Substitution series on a nanobody against a UPF0033 domain-containing protein

Target, a UPF0033 domain-containing protein from Euryarchaeota: MELKLKQIEDGVFELDVRGNACPFPQIYTELALKKIGDARLEIITDNPPSARDLPIVLKKRGYQVESEKEGDHWRIKIWK

Starting nanobody (VHH), numbered sequentially along the chain: EVQLVESGGGLVQAGGSLRLSCVASGIGANTDFMAWYRQPPGNERDWVATITLSRIYYADSVKGRFTVSRDNAKNTLYLQMNSLEPEDTATYYCWDIEEEIWGQGTLVTVSS

In silico complex, binder last:
């Protein structure tokens, strides 16, 4: 299983977790955050439970979160 | 390069317990993001549990019976398996999520 994490701009990374059911989107998000440090992260998920729960979990951990549905997936933007 | 070695497998009667170990070694080895998988005879590898920096996640089939832990000083991941059932018979593998490396596996056989 491969972590689909890429830099899309200076200081901004994109993590694609489409095709993953719970709990894998949360696991991969945590790993991505470890790898990127203080950079911003944009998560792409097509899993409705993850789109609902990831913003909640991340806000509790002190992140700023902005989420938007983009057609058949969600883009969840997070930063500190 | 990171290497993983599992141990602790064996033959046990239903209702019994076993503790598996997975030792991570090599430059950059750590146990921050690790998983246990199992492969029943003639089947694909199934996810069992994942431990991250913040949480431990379990497959529904093992919740309440299996416990993951780690000893960071020894770079060792553990799987405590209690109330074993014949359906738990499998080769158990540890997986390093960061390095994308499997261990060699350790066989667990649960007899009825």
């Amino acid at each position: 299983m491969e972590l689909k994490l890429k830099q899309i701009e200076d200081g901004v990374f994109e993590l694609d977790v489409r095709g993953n059911a719970c709990p894998f989107p949360q696991i991969y998000t945590e790993l991505a955050l470890k790898k990127i440090g203080d950079a911003r992260l944009e998560i792409i998920t097509d899993n409705p439970p993850s789109a609902r729960d990831l913003p909640i979990v991340l806000k509790k951990r002190g992140y700023q979160v902005e989420s938007e549905k983009e057609g058949d997936h969600w883009r969840i933007k997070i930063w500190k | 390069e990171v290497q993983l070695v599992e141990s602790g497998g064996g033959l046990v009667q239903a209702g019994g317990s076993l503790r598996l170990s997975c030792v991570a070694s090599g430059i950059g080895a750590n146990t921050d993001f690790m998983a246990w998988y199992r492969q029943p005879p003639g089947n694909e590898r199934d996810w069992v549990a994942t431990i991250t920096l913040s949480r431990i996640y379990y497959a529904d089939s093992v919740k309440g019976r299996f416990t993951v832990s780690r000893d960071n000083a020894k770079n060792t991941l553990y799987l405590q398996m209690n109330s074993l059932e014949p359906e738990d018979t499998a080769t158990y593998y540890c997986w390093d999520i960061e390095e994308e490396i499997w261990g060699q596996g350790t066989l667990v056989t649960v007899s009825s």

None of these nanobodies was made or assayed; all structures and effects on binding were predicted.

1. The first mutant carried T50L, T52N and S54H in the binder's CDR2. T50 and T52 had rested against target I27, and T52 and S54 had hydrogen-bonded to target E30. Predicted affinity fell, and the starting design remained the incumbent. L50 extended to target P23 and F24, H54 bonded to target R61, and N52 held E30 but left I27. The bonds from binder positions 53 and 54 to E30 disappeared, which may have outweighed the added contacts.

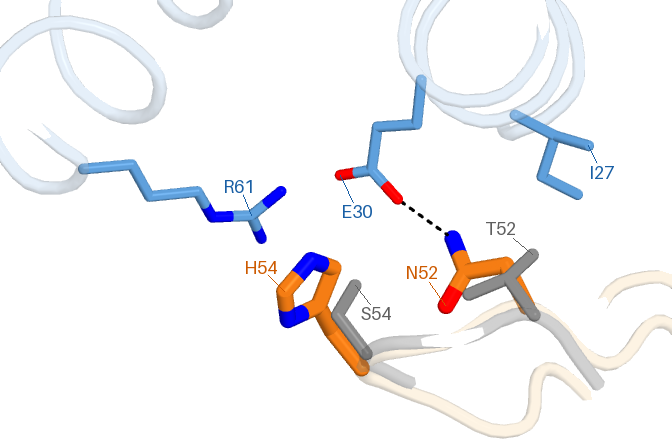
S54H and T52N beside target I27, E30 and R61, with old side chains in gray, new ones in orange and target residues in blue. These views use one predicted model apiece and draw its polar contacts as dashes; only those that persist from model to model count as bonds in the text.

2. S54G was paired with E98T in CDR3. S54 had bonded to target E30, while E98 had lain against target L31 and formed a salt bridge with K34. Computed binding went down sharply, and the mutant could not be placed reliably on the target. Losing a hydroxyl and a complementary charge was a plausible cause, though their effects could not be separated.

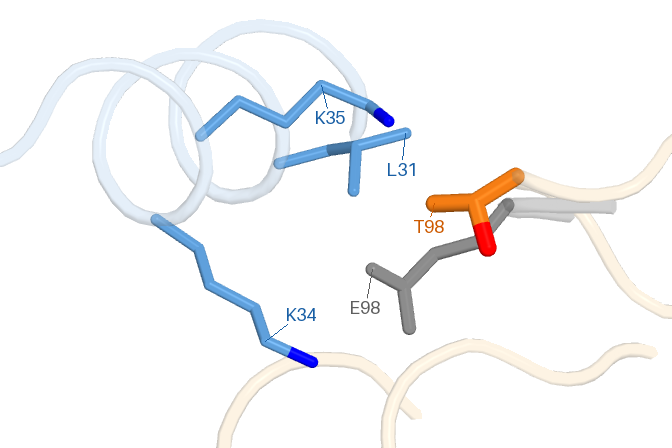
E98T laid onto the incumbent's pose, with target L31, K34 and K35.

3. F33Y in CDR1 was combined with L53Y in CDR2. F33 had packed against E30, L31 and K34 on a target helix, and L53 had made a backbone hydrogen bond to E30. The mutant was predicted to bind far more weakly. No dependable model of the complex emerged, and either tyrosine could have been responsible.

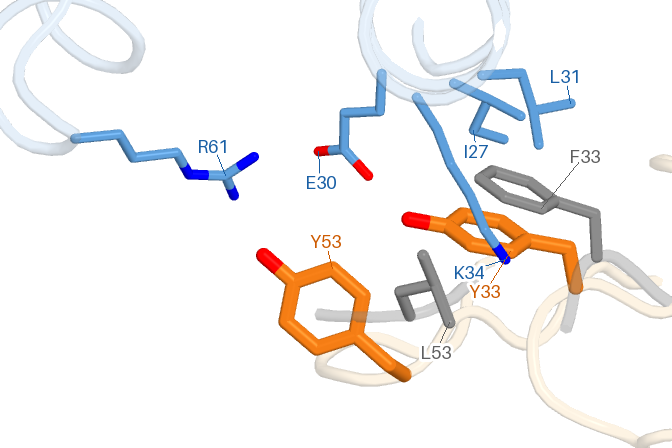
F33Y and L53Y with target I27, E30, L31, K34 and R61.

4. F33Y was tried alone, adding a hydroxyl to the ring that had covered target E30, L31 and K34. Predicted affinity fell steeply, again without a trustworthy pose. This substitution was thus sufficient for a large loss. The surface formed by L31 and the aliphatic stems of its charged neighbors probably offered no room or partner for a hydroxyl.

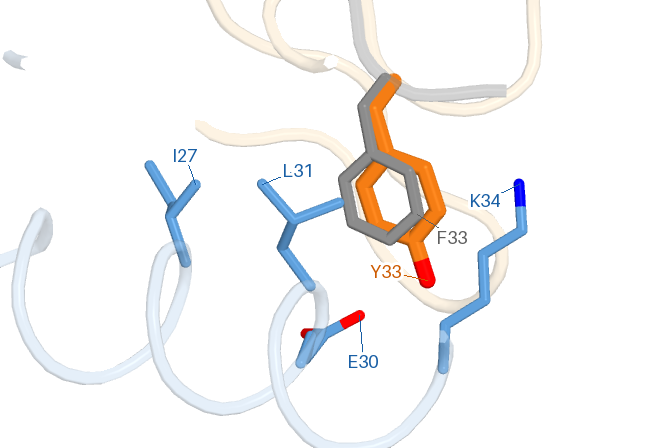
F33Y with target I27, E30, L31 and K34.

5. F33V shrank the side chain over target E30, L31 and K34, and T52K replaced the threonine that had touched target I27 and bonded to E30. The pair was far inferior by the score, and its binding geometry was unresolved. Lysine could in principle pair with E30, but it may have been too long for this site, while valine offered less packing surface than the ring.

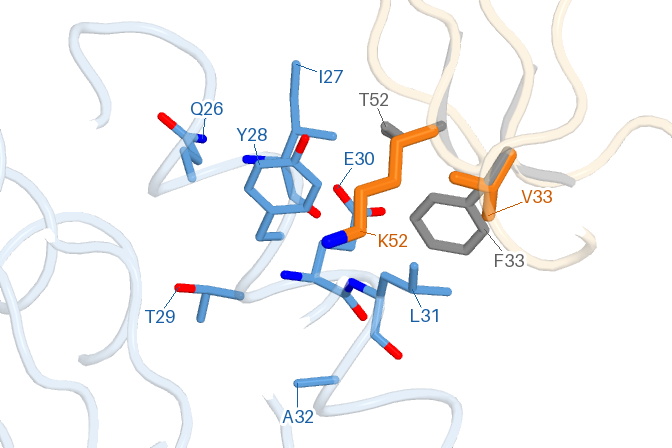
T52K and F33V superimposed on the incumbent's pose, with target residues Q26 through A32.

6. E99R reversed the charge of a CDR3 residue that had made no stable contact with the target. Computed binding was essentially unchanged, and the substitution was not kept. The arginine found no lasting partner either, consistent with a position outside the interface.

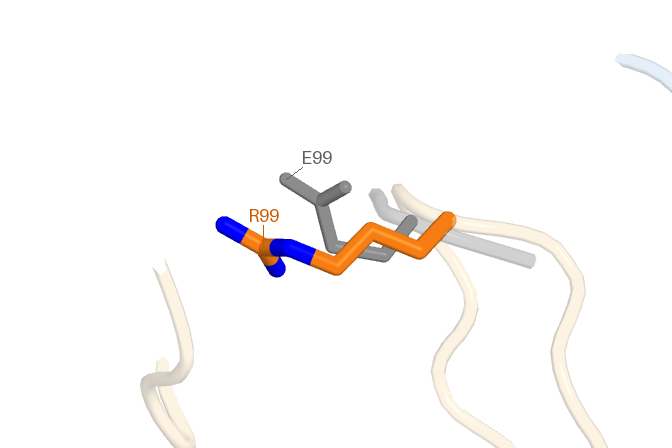
E99R, with no target residue near enough to be drawn.

7. R55T in CDR2 was coupled with E100V in CDR3. R55 had only grazed target Q26, and E100 had brushed target M1, E2 and L3. Predicted affinity held about level, leaving the starting design as the incumbent. T55 skimmed target R61 and V100 had no persistent contact, so apparently little of value was gained or lost.

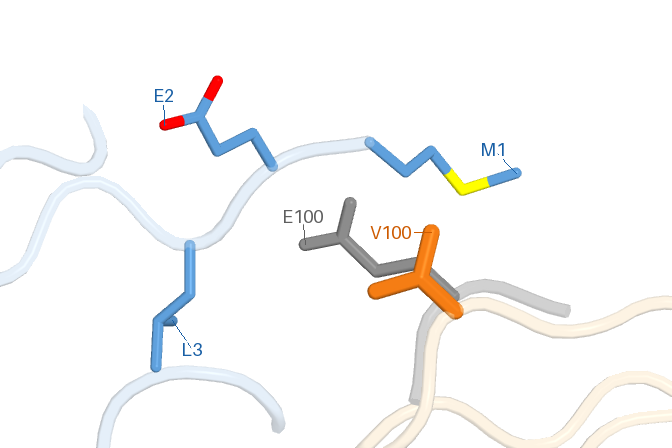
E100V with target M1, E2 and L3.

8. S54P replaced the serine bonded to target E30, and E98D shortened the acid that had reached across target L31 to K34. These substitutions were predicted to impair binding severely, and no reliable pose was found. Proline lacks both a hydroxyl and a backbone NH, and aspartate may have fallen short of K34. As in mutant 2, neither position could be blamed alone.

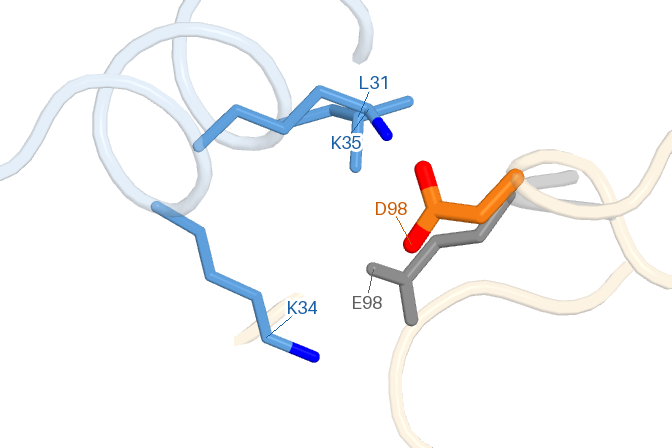
E98D laid onto the incumbent's pose, with target L31, K34 and K35.

9. R55S and E100R altered the residues that had lightly touched target Q26 and the target's N-terminus, respectively. Predicted affinity rose, and this mutant became the incumbent. S55 hydrogen-bonded to target R61, and R100 grazed target E2. Binder Y57 gained a bond to target E30, although L53 and S54 lost their backbone bonds to it. Removing a positive charge near R61 and a negative one near E2 could each have helped.

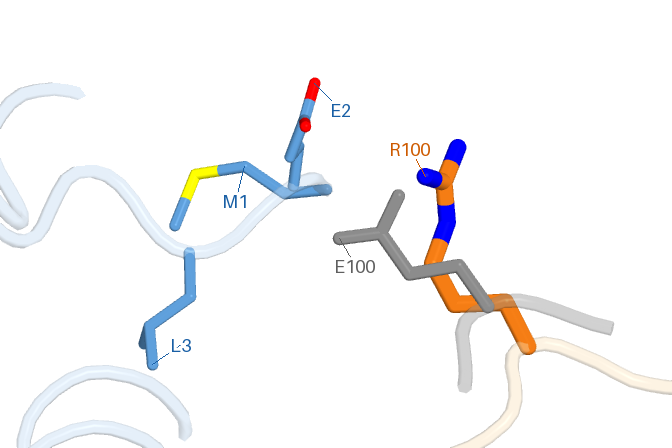
E100R with target M1, E2 and L3.

10. D32E in CDR1 was introduced with T52K and S54Y. D32 had formed a salt bridge with target K34, T52 had contacted target I27 and E30, and S54 had bonded to target E30 and R61. Computed binding went down greatly, with no credible placement of the nanobody. Two bulky side chains may have crowded E30, where small hydroxyl residues had fitted.

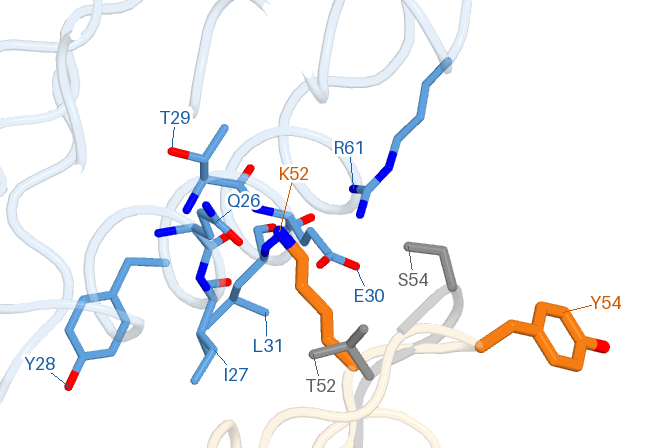
S54Y and T52K overlaid on the incumbent's pose, with target Q26 through L31 and R61.

11. D32E by itself lengthened the acid paired with target K34. The mutant was comparable to the incumbent by the score and was not retained. E32 preserved the salt bridge, suggesting that the flexible lysine accepted either length and that the loss in mutant 10 arose from its CDR2 substitutions.

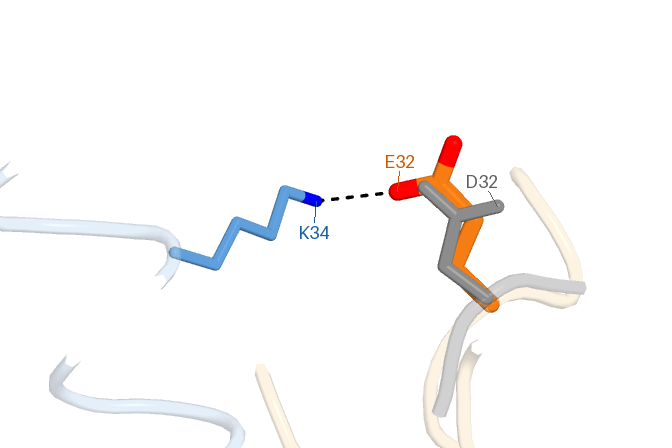
D32E with target K34.

12. D32S, F33L and T50N came next. D32 had paired with target K34, F33 had covered target E30, L31 and K34, and T50 had leaned on target I27. The mutant was predicted to bind much more weakly, and its contacts could not be assigned with confidence. The missing charge, the missing ring and a polar amide beside I27 were all possible causes.

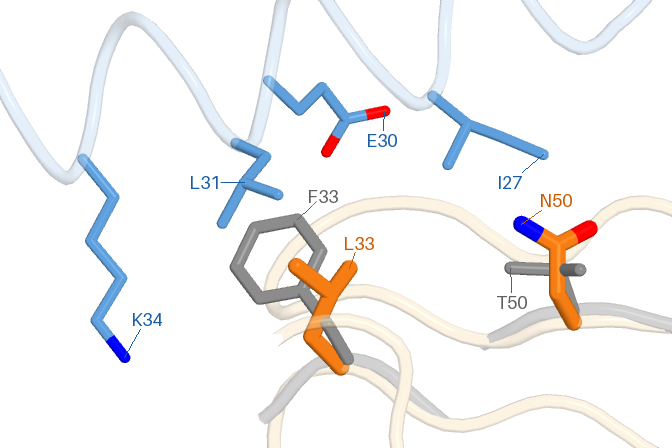
F33L and T50N placed on the incumbent's pose, with target I27, E30, L31 and K34.

13. D32Y, F33V and S54W replaced the acid paired with target K34, the ring over target E30, L31 and K34, and the serine bonded to E30 and R61. Predicted affinity fell by a wide margin. W54 spread across target E30, L33, L58, R61 and Y63, with backbone bonds to E30 and R61. However, Y32 lost the salt bridge, V33 no longer reached E30, and binder S55 and E98 let go of R61 and L31, respectively. The tryptophan's broad contact apparently could not offset these losses.

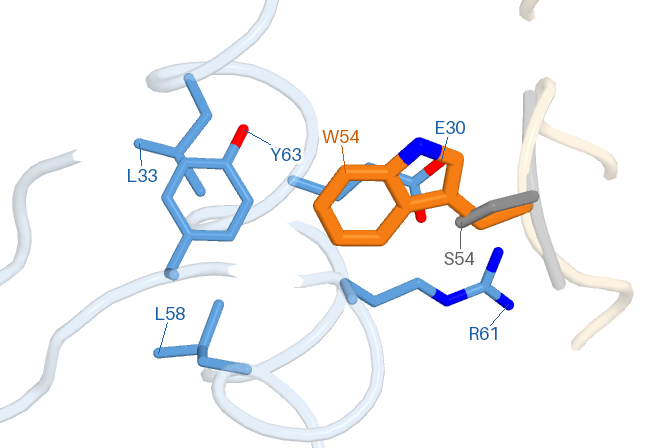
S54W with target E30, L33, L58, R61 and Y63.

14. F33L exchanged the ring on target E30, L31 and K34 for an aliphatic chain, and S55R restored arginine where serine had bonded to target R61. The mutant was greatly inferior by the score and gave no dependable pose. R55 had been compatible with a defined interface in the starting design, so suspicion fell mainly on F33L, although repulsion from R61 could have contributed.

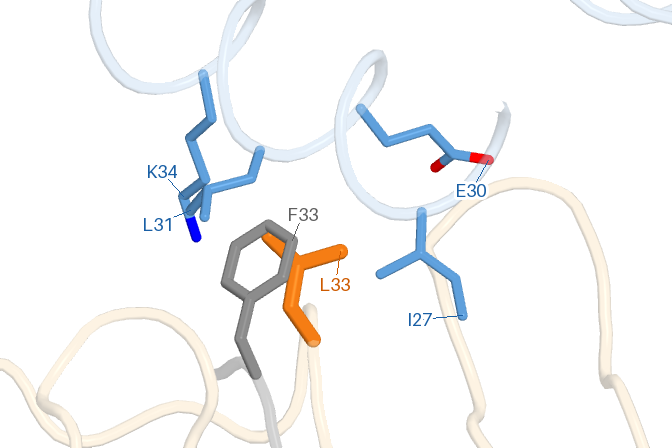
F33L with target I27, E30, L31 and K34.

15. S54E, S55A and Y57F each replaced a hydroxyl-bearing CDR2 residue. S54 had bonded to target E30 and R61, S55 to R61, and Y57 to E30 while lying on target P23, Q26 and I27. Computed binding went up, and all three substitutions passed into the incumbent. E54 packed against E30 and R61, A55 made only glancing contacts, and F57 preserved the ring's packing. With hydrogen bonds lost, the contacts did not readily explain the gain.

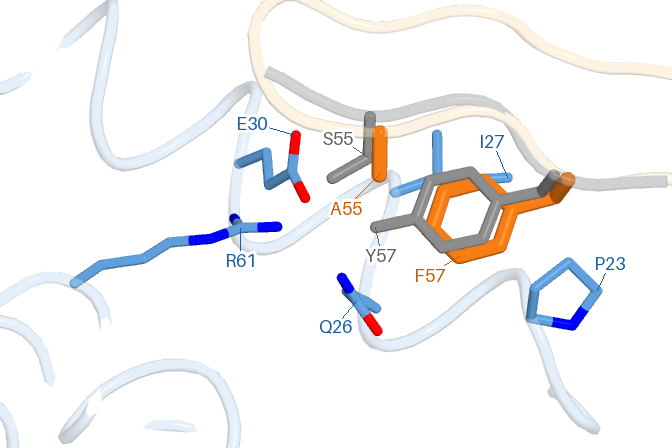
Y57F and S55A with target P23, Q26, I27, E30 and R61.

16. A55S returned a hydroxyl to the position where alanine had just brushed target Q26, E30 and R61. The mutant was predicted to bind more tightly and became the incumbent. S55 hydrogen-bonded to all three residues. Binder E54 gained a salt bridge with R61 despite lying near the like-charged E30, and both it and T52 stopped packing against E30. Serine probably suited this polar cluster because its small side chain could both donate and accept hydrogen bonds.

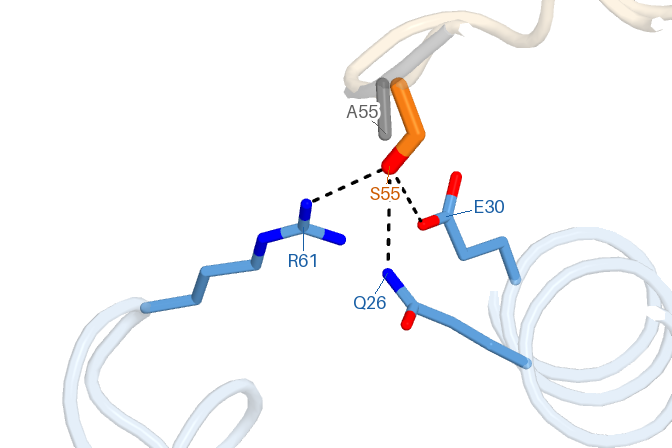
A55S with target Q26, E30 and R61.

17. F33H put imidazole in place of the phenyl ring on target E30, L31 and K34, and E54D shortened the acid paired with target R61. Predicted affinity fell heavily, and the bound arrangement was uncertain. Histidine may have been too small and polar, in keeping with the losses whenever F33 was replaced, but aspartate might also have missed R61.

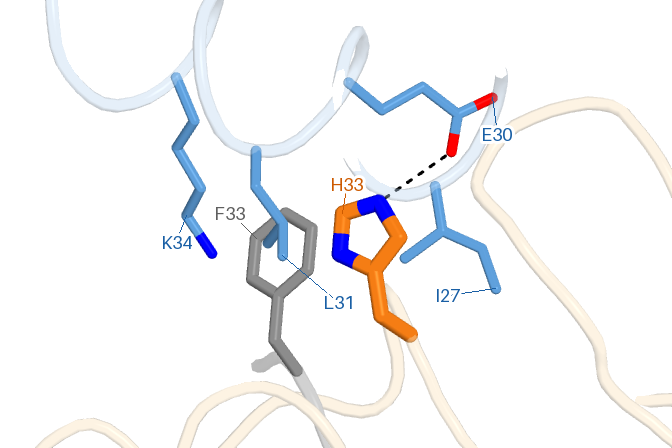
F33H with target I27, E30, L31 and K34.

18. F57Y was combined with E99R. F57 had rested on target P23, Q26 and I27, whereas E99 had no regular partner. The pair was predicted to impair binding and was discarded. Y57 kept the packing and bonded to target Q26 and E30, and binder T52 regained its packing on E30, but S55 lost its bond to Q26. Since E99R had been neutral in the starting design, the tyrosine was the likelier cause, perhaps by competing with S55.

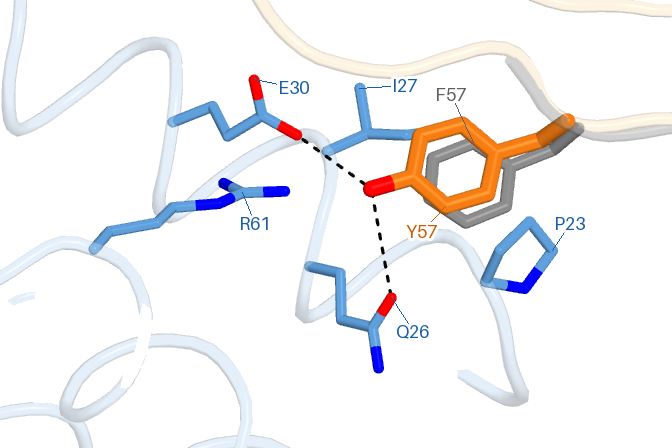
F57Y with target P23, Q26, I27, E30 and R61.

19. N30F and D32Y in CDR1 were joined by L53A. Binder N30 had grazed target K34, D32 had formed a salt bridge with it, and L53 had lightly touched target E30 and K34. Computed binding went down, and the incumbent stayed. None of the new side chains engaged the target steadily. The lost salt bridge was the simplest explanation, though D32Y was never tried alone.

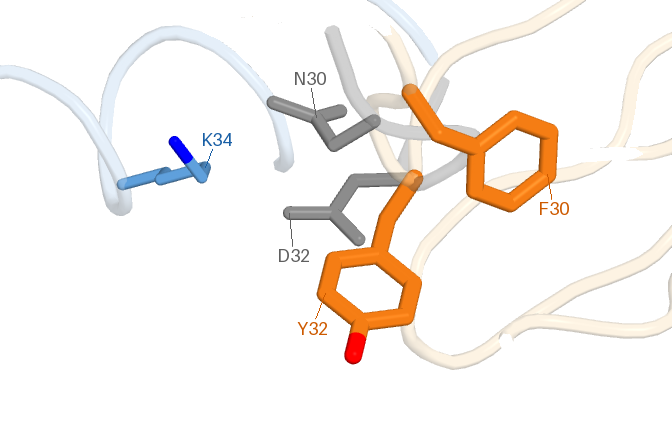
D32Y and N30F with target K34.

The best design overall was mutant 16, which carried S54E, R55S, Y57F and E100R. It was predicted to bind far more tightly than the starting nanobody, and its interface was modelled with confidence.

Final sequence: EVQLVESGGGLVQAGGSLRLSCVASGIGANTDFMAWYRQPPGNERDWVATITLESIFYADSVKGRFTVSRDNAKNTLYLQMNSLEPEDTATYYCWDIEERIWGQGTLVTVSS

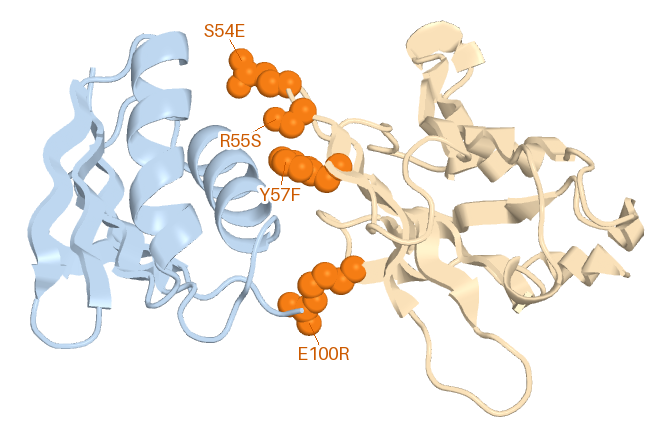
The whole final complex, with the target in pale blue, the binder in pale orange and the side chains that differ from the start as orange spheres.

The predictions favored a binder that covered the target's nonpolar strip of P23, F24, I27 and L31 and met the flanking charges with matched partners. Binder F33, framework W47, T50, T52 and F57 supplied much of the packing. Position 33 appeared to need phenylalanine: tyrosine alone caused a large predicted loss, as did every combination containing valine, leucine or histidine. At position 57, phenylalanine seemed preferable to tyrosine, although that exchange was never isolated.

Around target K34, the predictions favored acids at binder positions 32 and 98. Aspartate or glutamate served at 32, while the case for glutamate at 98 rested on double mutants. Around target Q26, E30 and R61, they favored small hydroxyl residues at binder positions 52 and 55, with serine directly outperforming alanine at 55, and a glutamate at 54 that could reach R61. Position 99 seemed indifferent to charge, and any benefit of R100 could not be separated from that of S55.

The changes to avoid, by these predictions, were replacing F33, removing the acids beside target K34, and placing lysine at binder position 52 or glycine, proline or an aromatic residue at 54, though all but the first were seen only in combinations. Extra packing or hydrogen bonds did not by themselves raise predicted affinity when they came at the expense of existing contacts.